Biochemist: The site has a phenylalanine in a loop, right beside an arginine. It belongs to our target, a plasmid stabilization system protein: MYHVLISKKAKKFLKNLDFKRRARVLKVLETLEENPIPFRLYDMKKLEGMENAYRIRIGKLRITYELHLNDFLIKVRYIGPREGAYK

The starting design is a 90-residue minibinder: DLEEILNRLERMIRELLALSRIAKENGFLNLVKNRVNKIFDKIVNLMFRVHRAIEEGDDDEEVIEEFEREVEEIQKLLEKLKEKVKKMLQ

In silico complex, binder last:
Amino acid sequence: MYHVLISKKAKKFLKNLDFKRRARVLKVLETLEENPIPFRLYDMKKLEGMENAYRIRIGKLRITYELHLNDFLIKVRYIGPREGAYK
Amino acid sequence: DLEEILNRLERMIRELLALSRIAKENGFLNLVKNRVNKIFDKIVNLMFRVHRAIEEGDDDEEVIEEFEREVEEIQKLLEKLKEKVKKMLQ
Repeated sequence: MYHVLISKKAKKFLKNLDFKRRARVLKVLETLEENPIPFRLYDMKKLEGMENAYRIRIGKLRITYELHLNDFLIKVRYIGPREGAYK
Repeated sequence: DLEEILNRLERMIRELLALSRIAKENGFLNLVKNRVNKIFDKIVNLMFRVHRAIEEGDDDEEVIEEFEREVEEIQKLLEKLKEKVKKMLQ
């Protein structure tokens, strides 16, 4: 079972989401505790150029996280609309 | 078929993570963590490549045979890791 840590910025965004979208994001984070690569359940991809980093899409929202395999940790870096880093 | 290959990779990743947890619980994770990381990366990269092939309908026999060869190579690494973990538990 993996421990999920959420960045301050991602927590702030999550707190300001409407109830329905917040509940969907929280369910994804709960799933990550048991399955760190839930590609069957969610629309996701491995991020190139970063080690063990992944993105999950939930409608217009994105969750990006890092899997720290040997520490049994998942660090959620971003929750929000499409990241501008790719543009 | 591609779905069977993907199912097999999922079973392999679950087995890998179980071996990693065993090594941690028994105090020797540091001795195997580089192998665990390497195998994990190989499985995950192949899982996404197979998943993409399924989405694109790229089920050509040569593509499937190449994926199967890659799976067998990873399986050999996983079996070596399993034996090492077994020896360290005795």

How does it meet that loop?

Structural biologist: The binder's first helix lies against the target's Phe39 and Arg40, while its second covers neighboring strands and reaches Leu69 and Asn70. All structures here are computed, and each effect on binding reflects a model's assessment of the interface rather than a measurement.

Biochemist: What does the first trial, L6W in helix one, do?

Structural biologist: It is predicted to diminish binding. The binder's Leu6 rests against the target's Phe39 and Arg40, whereas tryptophan keeps only Phe39, and the binder's Phe48 loses the target's Met44. The larger ring may fit poorly, so we keep the parent sequence, our best so far.

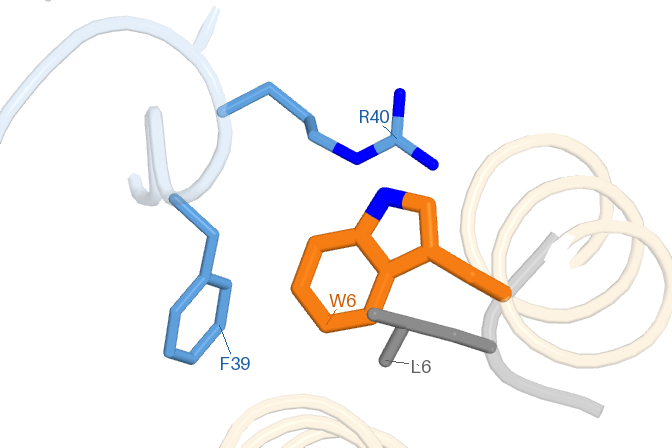
L6W beside the target's Phe39 and Arg40, with the old side chain gray, the new one orange and target residues blue. Throughout, dashed lines are the polar contacts of just the one model drawn; the text counts only contacts that most of the models share.

Biochemist: And F40L, in helix two?

Structural biologist: That comes out behind in the prediction. The binder's Phe40 spans the target's Ile37, Asn52, Leu67 and Leu69, but leucine reaches only Leu69. New contacts elsewhere, with the target's Tyr2 and Asn70, apparently cannot compensate.

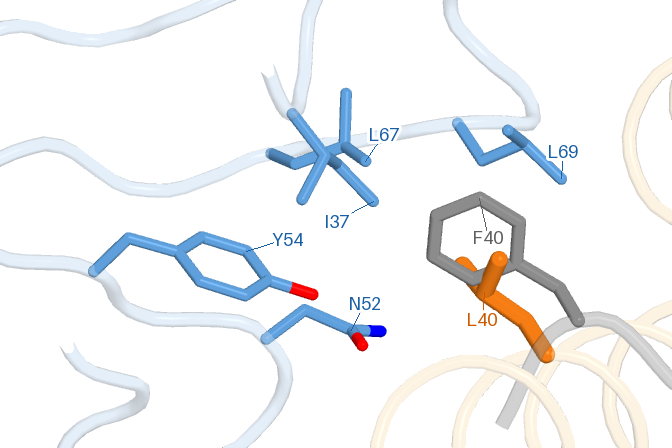
F40L with the target's Ile37, Asn52, Tyr54, Leu67 and Leu69.

Biochemist: What about E10Q with S20N, both in helix one?

Structural biologist: Together they are predicted to boost binding, and both enter the parent sequence. Gln10 still leans on the target's Arg40 but gives up glutamate's salt bridge and its Phe39 contact. Ser20 grazes the target's Phe72, and Asn20 also brushes Leu69 and Asn70. These contacts hardly explain the gain, and neither edit can take sole credit.

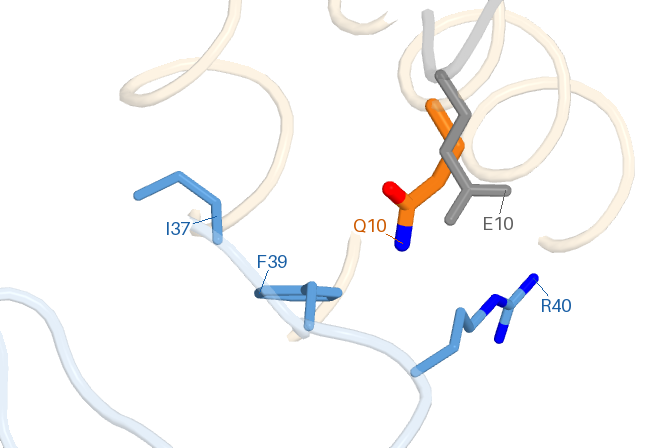
E10Q near the target's Ile37, Phe39 and Arg40.

Biochemist: Suppose that position then changes again, with Q10R?

Structural biologist: We get a poorer predicted binder. Arg10 also lies against the target's Arg40, but the binder's Asn7 loses its hydrogen bond to that residue. Repulsion between the positive charges is a plausible cause.

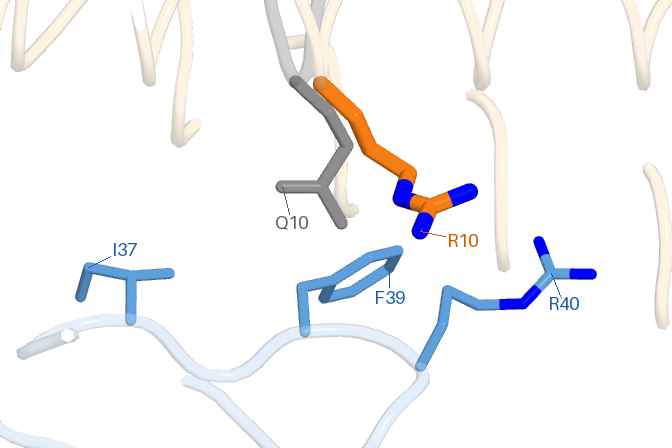
Q10R near the target's Ile37, Phe39 and Arg40.

Biochemist: How does N7D fare?

Structural biologist: The prediction is about level, so Asn7 stays. Its hydrogen bond to the target's Arg40 becomes a salt bridge, suggesting that either kind of polar partner serves here.

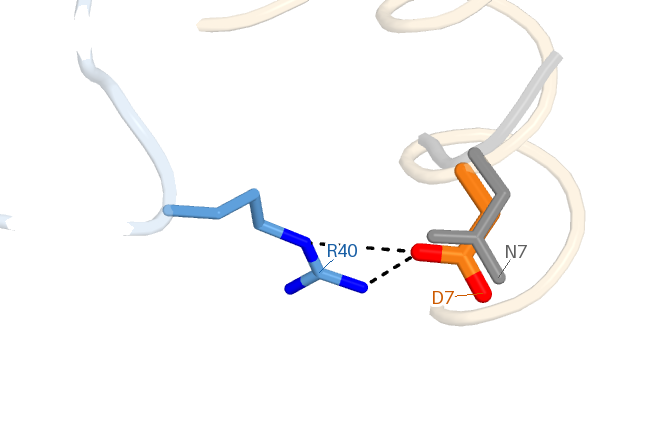
N7D beside the target's Arg40.

Biochemist: And N20Q with F48L, one edit in each helix?

Structural biologist: The pair comes out far behind in the prediction. Gln20 gains hydrogen bonds to the target's Tyr2, Asn70 and Leu69 backbone, and sits against Phe72. However, Leu48 keeps only Phe39 and Lys46, abandoning Met44, Lys45 and Tyr54. I suspect the missing ring, though this trial cannot separate the edits.

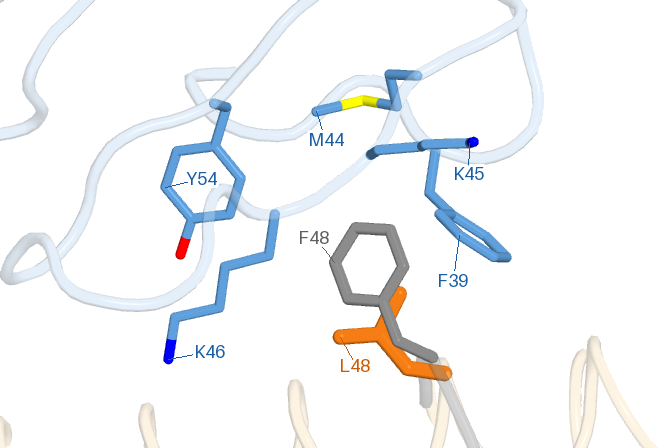
F48L with the target's Phe39, Met44, Lys45, Lys46 and Tyr54.

Biochemist: What happens with R21E, a charge reversal in helix one?

Structural biologist: Predicted binding is essentially unchanged. Arg21 skims the target's Met1, Tyr2 and Phe72, while glutamate hydrogen-bonds to the Met1 backbone and meets Phe72. Those contacts seem to add little, and Arg21 stays.

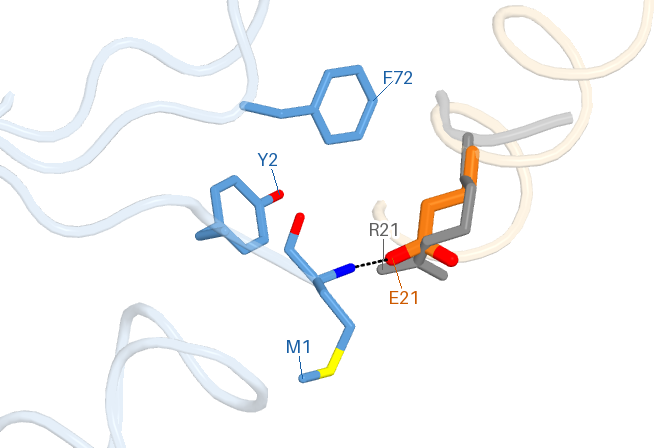
R21E near the target's Met1, Tyr2 and Phe72.

Biochemist: And I13L, in the same helix?

Structural biologist: It makes a better predicted binder and is carried forward. Ile13 has no consistent target contact, but Leu13 reaches the target's Ile37, and the binder's Leu29 now meets Asn70. Branching farther from the backbone probably helps leucine cover that hydrophobic side chain.

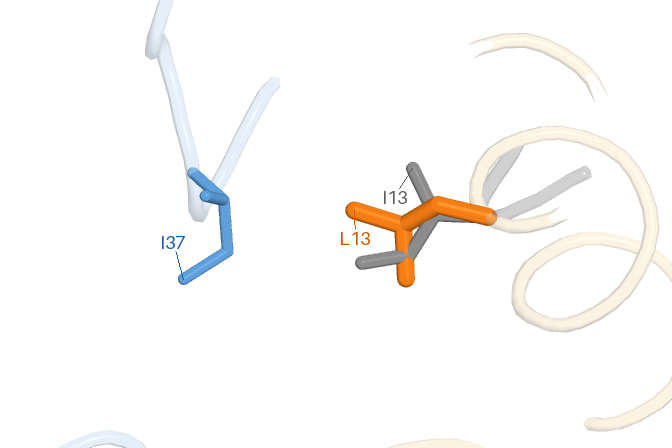
I13L beside the target's Ile37.

Biochemist: What does adding a hydroxyl with F40Y do?

Structural biologist: It is predicted to diminish binding sharply. Tyrosine keeps the target's Asn52, Leu67 and Leu69 and hydrogen-bonds to Tyr54, but loses Ile37. The binder's Leu29 also leaves Asn70. Accommodating the hydroxyl may shift the ring within this largely hydrophobic patch.

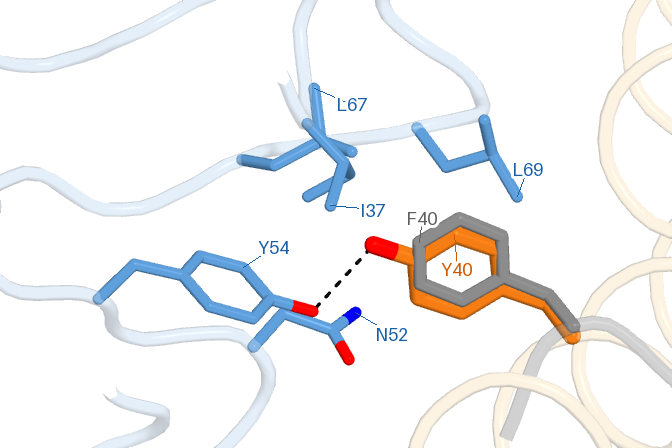
F40Y with the target's Ile37, Asn52, Tyr54, Leu67 and Leu69.

Biochemist: What about F48R?

Structural biologist: That gives a far poorer predicted binder. Phe48 lies across the target's Phe39, Met44, Lys45, Lys46 and Tyr54. With arginine the model finds no reliable arrangement, so I cannot describe new contacts. Trading a flat, nonpolar ring for a positive charge beside lysines is probably unfavorable.

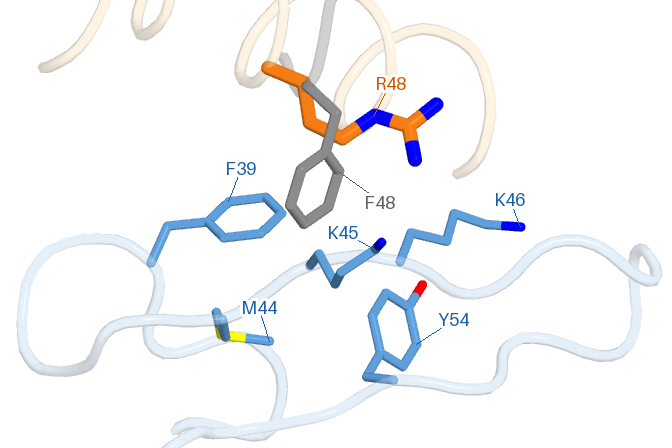
F48R with the target's Phe39, Met44, Lys45, Lys46 and Tyr54.

Biochemist: And L6F combined with F40L?

Structural biologist: The prediction puts them far behind. Phe6 preserves the contacts with the target's Phe39 and Arg40, while Leu40 again holds only Leu69. The binder's Asn20 shifts from Phe72 to Leu69. F40L alone loses ground in an earlier parent sequence, so it probably contributes, but the share of L6F is unknown.

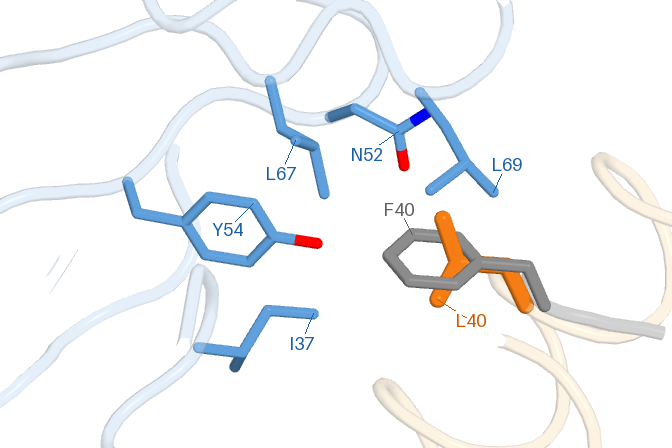
F40L, here paired with L6F, near the target's Ile37, Asn52, Tyr54, Leu67 and Leu69.

Biochemist: How about N45D with H51E, both in helix two?

Structural biologist: They leave predicted binding about the same, and neither is kept. Asp45 loses asparagine's faint touch on the target's Lys46, and Glu51 meets Phe39 as histidine does. The binder's Asn7 and Gln10 let go of Arg40 without evident cost.

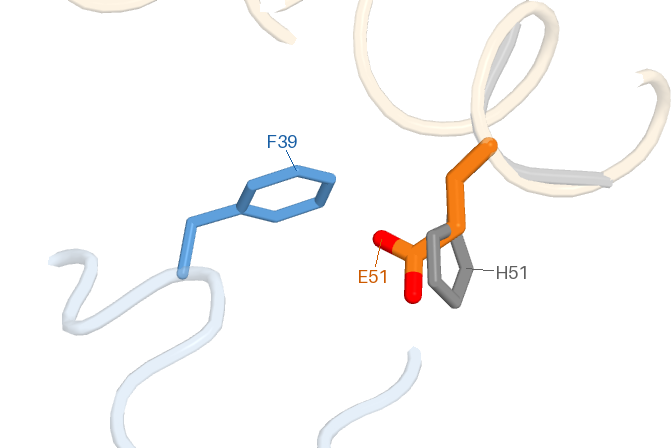
H51E beside the target's Phe39.

Biochemist: What does F40I give?

Structural biologist: A much poorer predicted binder. Like leucine, isoleucine retains only the target's Leu69. The binder's Gln10 also loses Arg40, and its Asn20 loses Phe72. Hydrophobicity alone seems insufficient without phenylalanine's shape and reach.

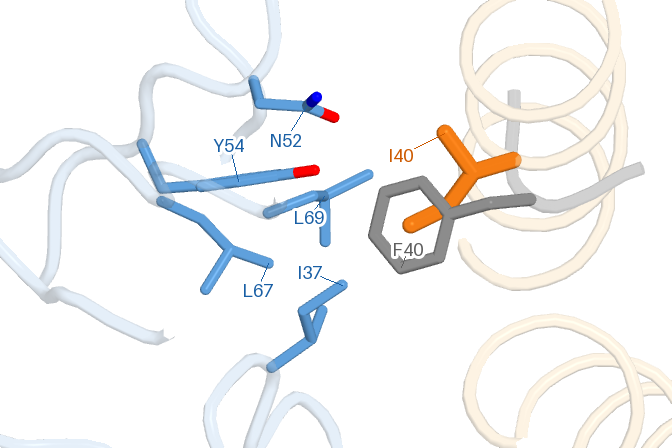
F40I with the target's Ile37, Asn52, Tyr54, Leu67 and Leu69.

Biochemist: And R35Q, in helix two?

Structural biologist: The prediction barely moves, so Arg35 stays. Neither side chain makes lasting contact with the target, which probably explains the indifference.

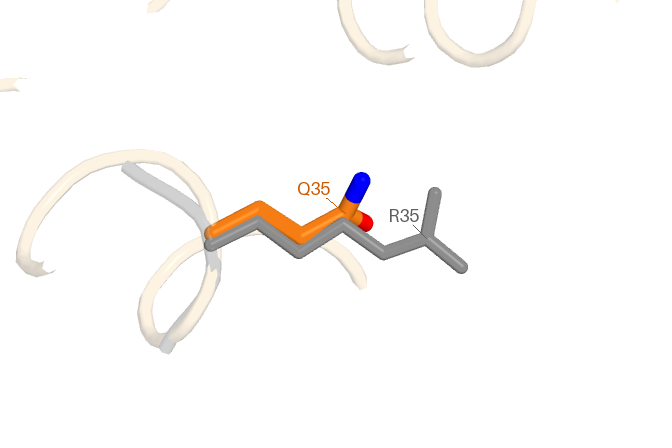
R35Q, with no target residue close enough to draw.

Biochemist: What follows from M47R, farther along that helix?

Structural biologist: It is predicted to diminish binding. Arginine touches the target's Phe39 as methionine does, but the binder's Leu6 and His51 lose that ring while Leu13 gains it. The binder's Asn20 also leaves Phe72. A long, charged side chain may disturb the packing around Phe39.

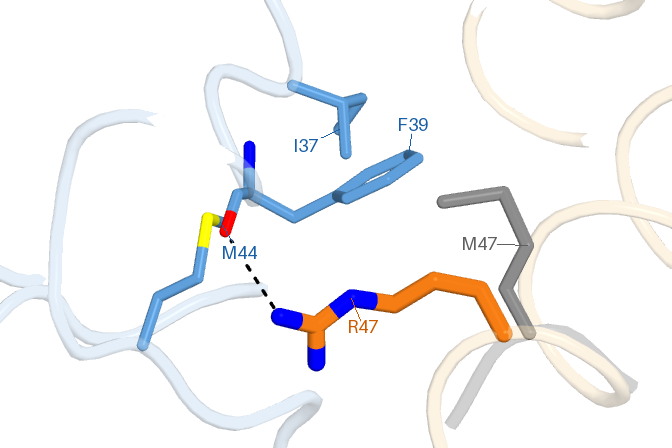
M47R near the target's Ile37, Phe39 and Met44.

Biochemist: And M47I?

Structural biologist: It comes out ahead in the prediction and joins the parent sequence. Ile47 keeps the target's Phe39, while the binder's Phe48 trades Phe39 for Ile37. The binder's His51 loses Phe39, and Gln10 no longer lies against Arg40. A compact, nonpolar side chain may seat the helix better, though the contacts alone do not establish that.

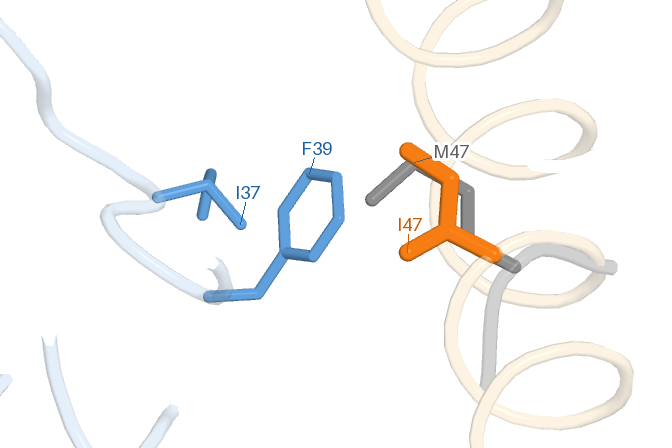
M47I near the target's Ile37 and Phe39.

Biochemist: Which design is best overall?

Structural biologist: The one carrying E10Q, I13L, S20N and M47I, a far better predicted binder than the start, with a confidently modelled interface: DLEEILNRLQRMLRELLALNRIAKENGFLNLVKNRVNKIFDKIVNLIFRVHRAIEEGDDDEEVIEEFEREVEEIQKLLEKLKEKVKKMLQ

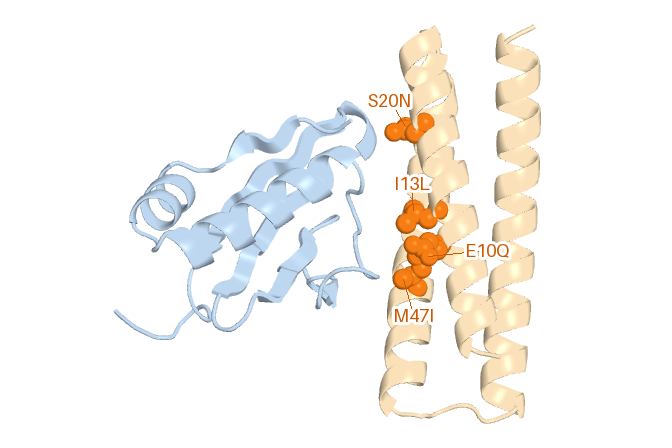
The final complex, with the target pale blue, the binder pale orange and side chains that differ from the start as orange spheres.

Biochemist: So what does this target want from a binder?

Structural biologist: The predictions favor phenylalanine at binder positions 40 and 48, the former against the target's Ile37, Leu67 and Leu69, the latter across Ile37, Met44, Lys45, Lys46 and Tyr54. They also favor aliphatic side chains nearby: the binder's Leu13 on Ile37, and its Leu6 and Ile47 on Phe39.

Polar residues flank that core. In the final model, the binder's Glu3 forms a salt bridge with the target's Arg40, and Asn7 and Gln10 hydrogen-bond to it. The binder's Asn20 and Asn37 hydrogen-bond to Asn70, with Asn20 also reaching the Leu69 backbone.

The predictions argue against arginine at binder positions 10, 47 and 48, tryptophan at 6, and leucine, isoleucine or tyrosine at 40. Above all, they discourage trading either phenylalanine's broad contact for extra hydrogen bonds.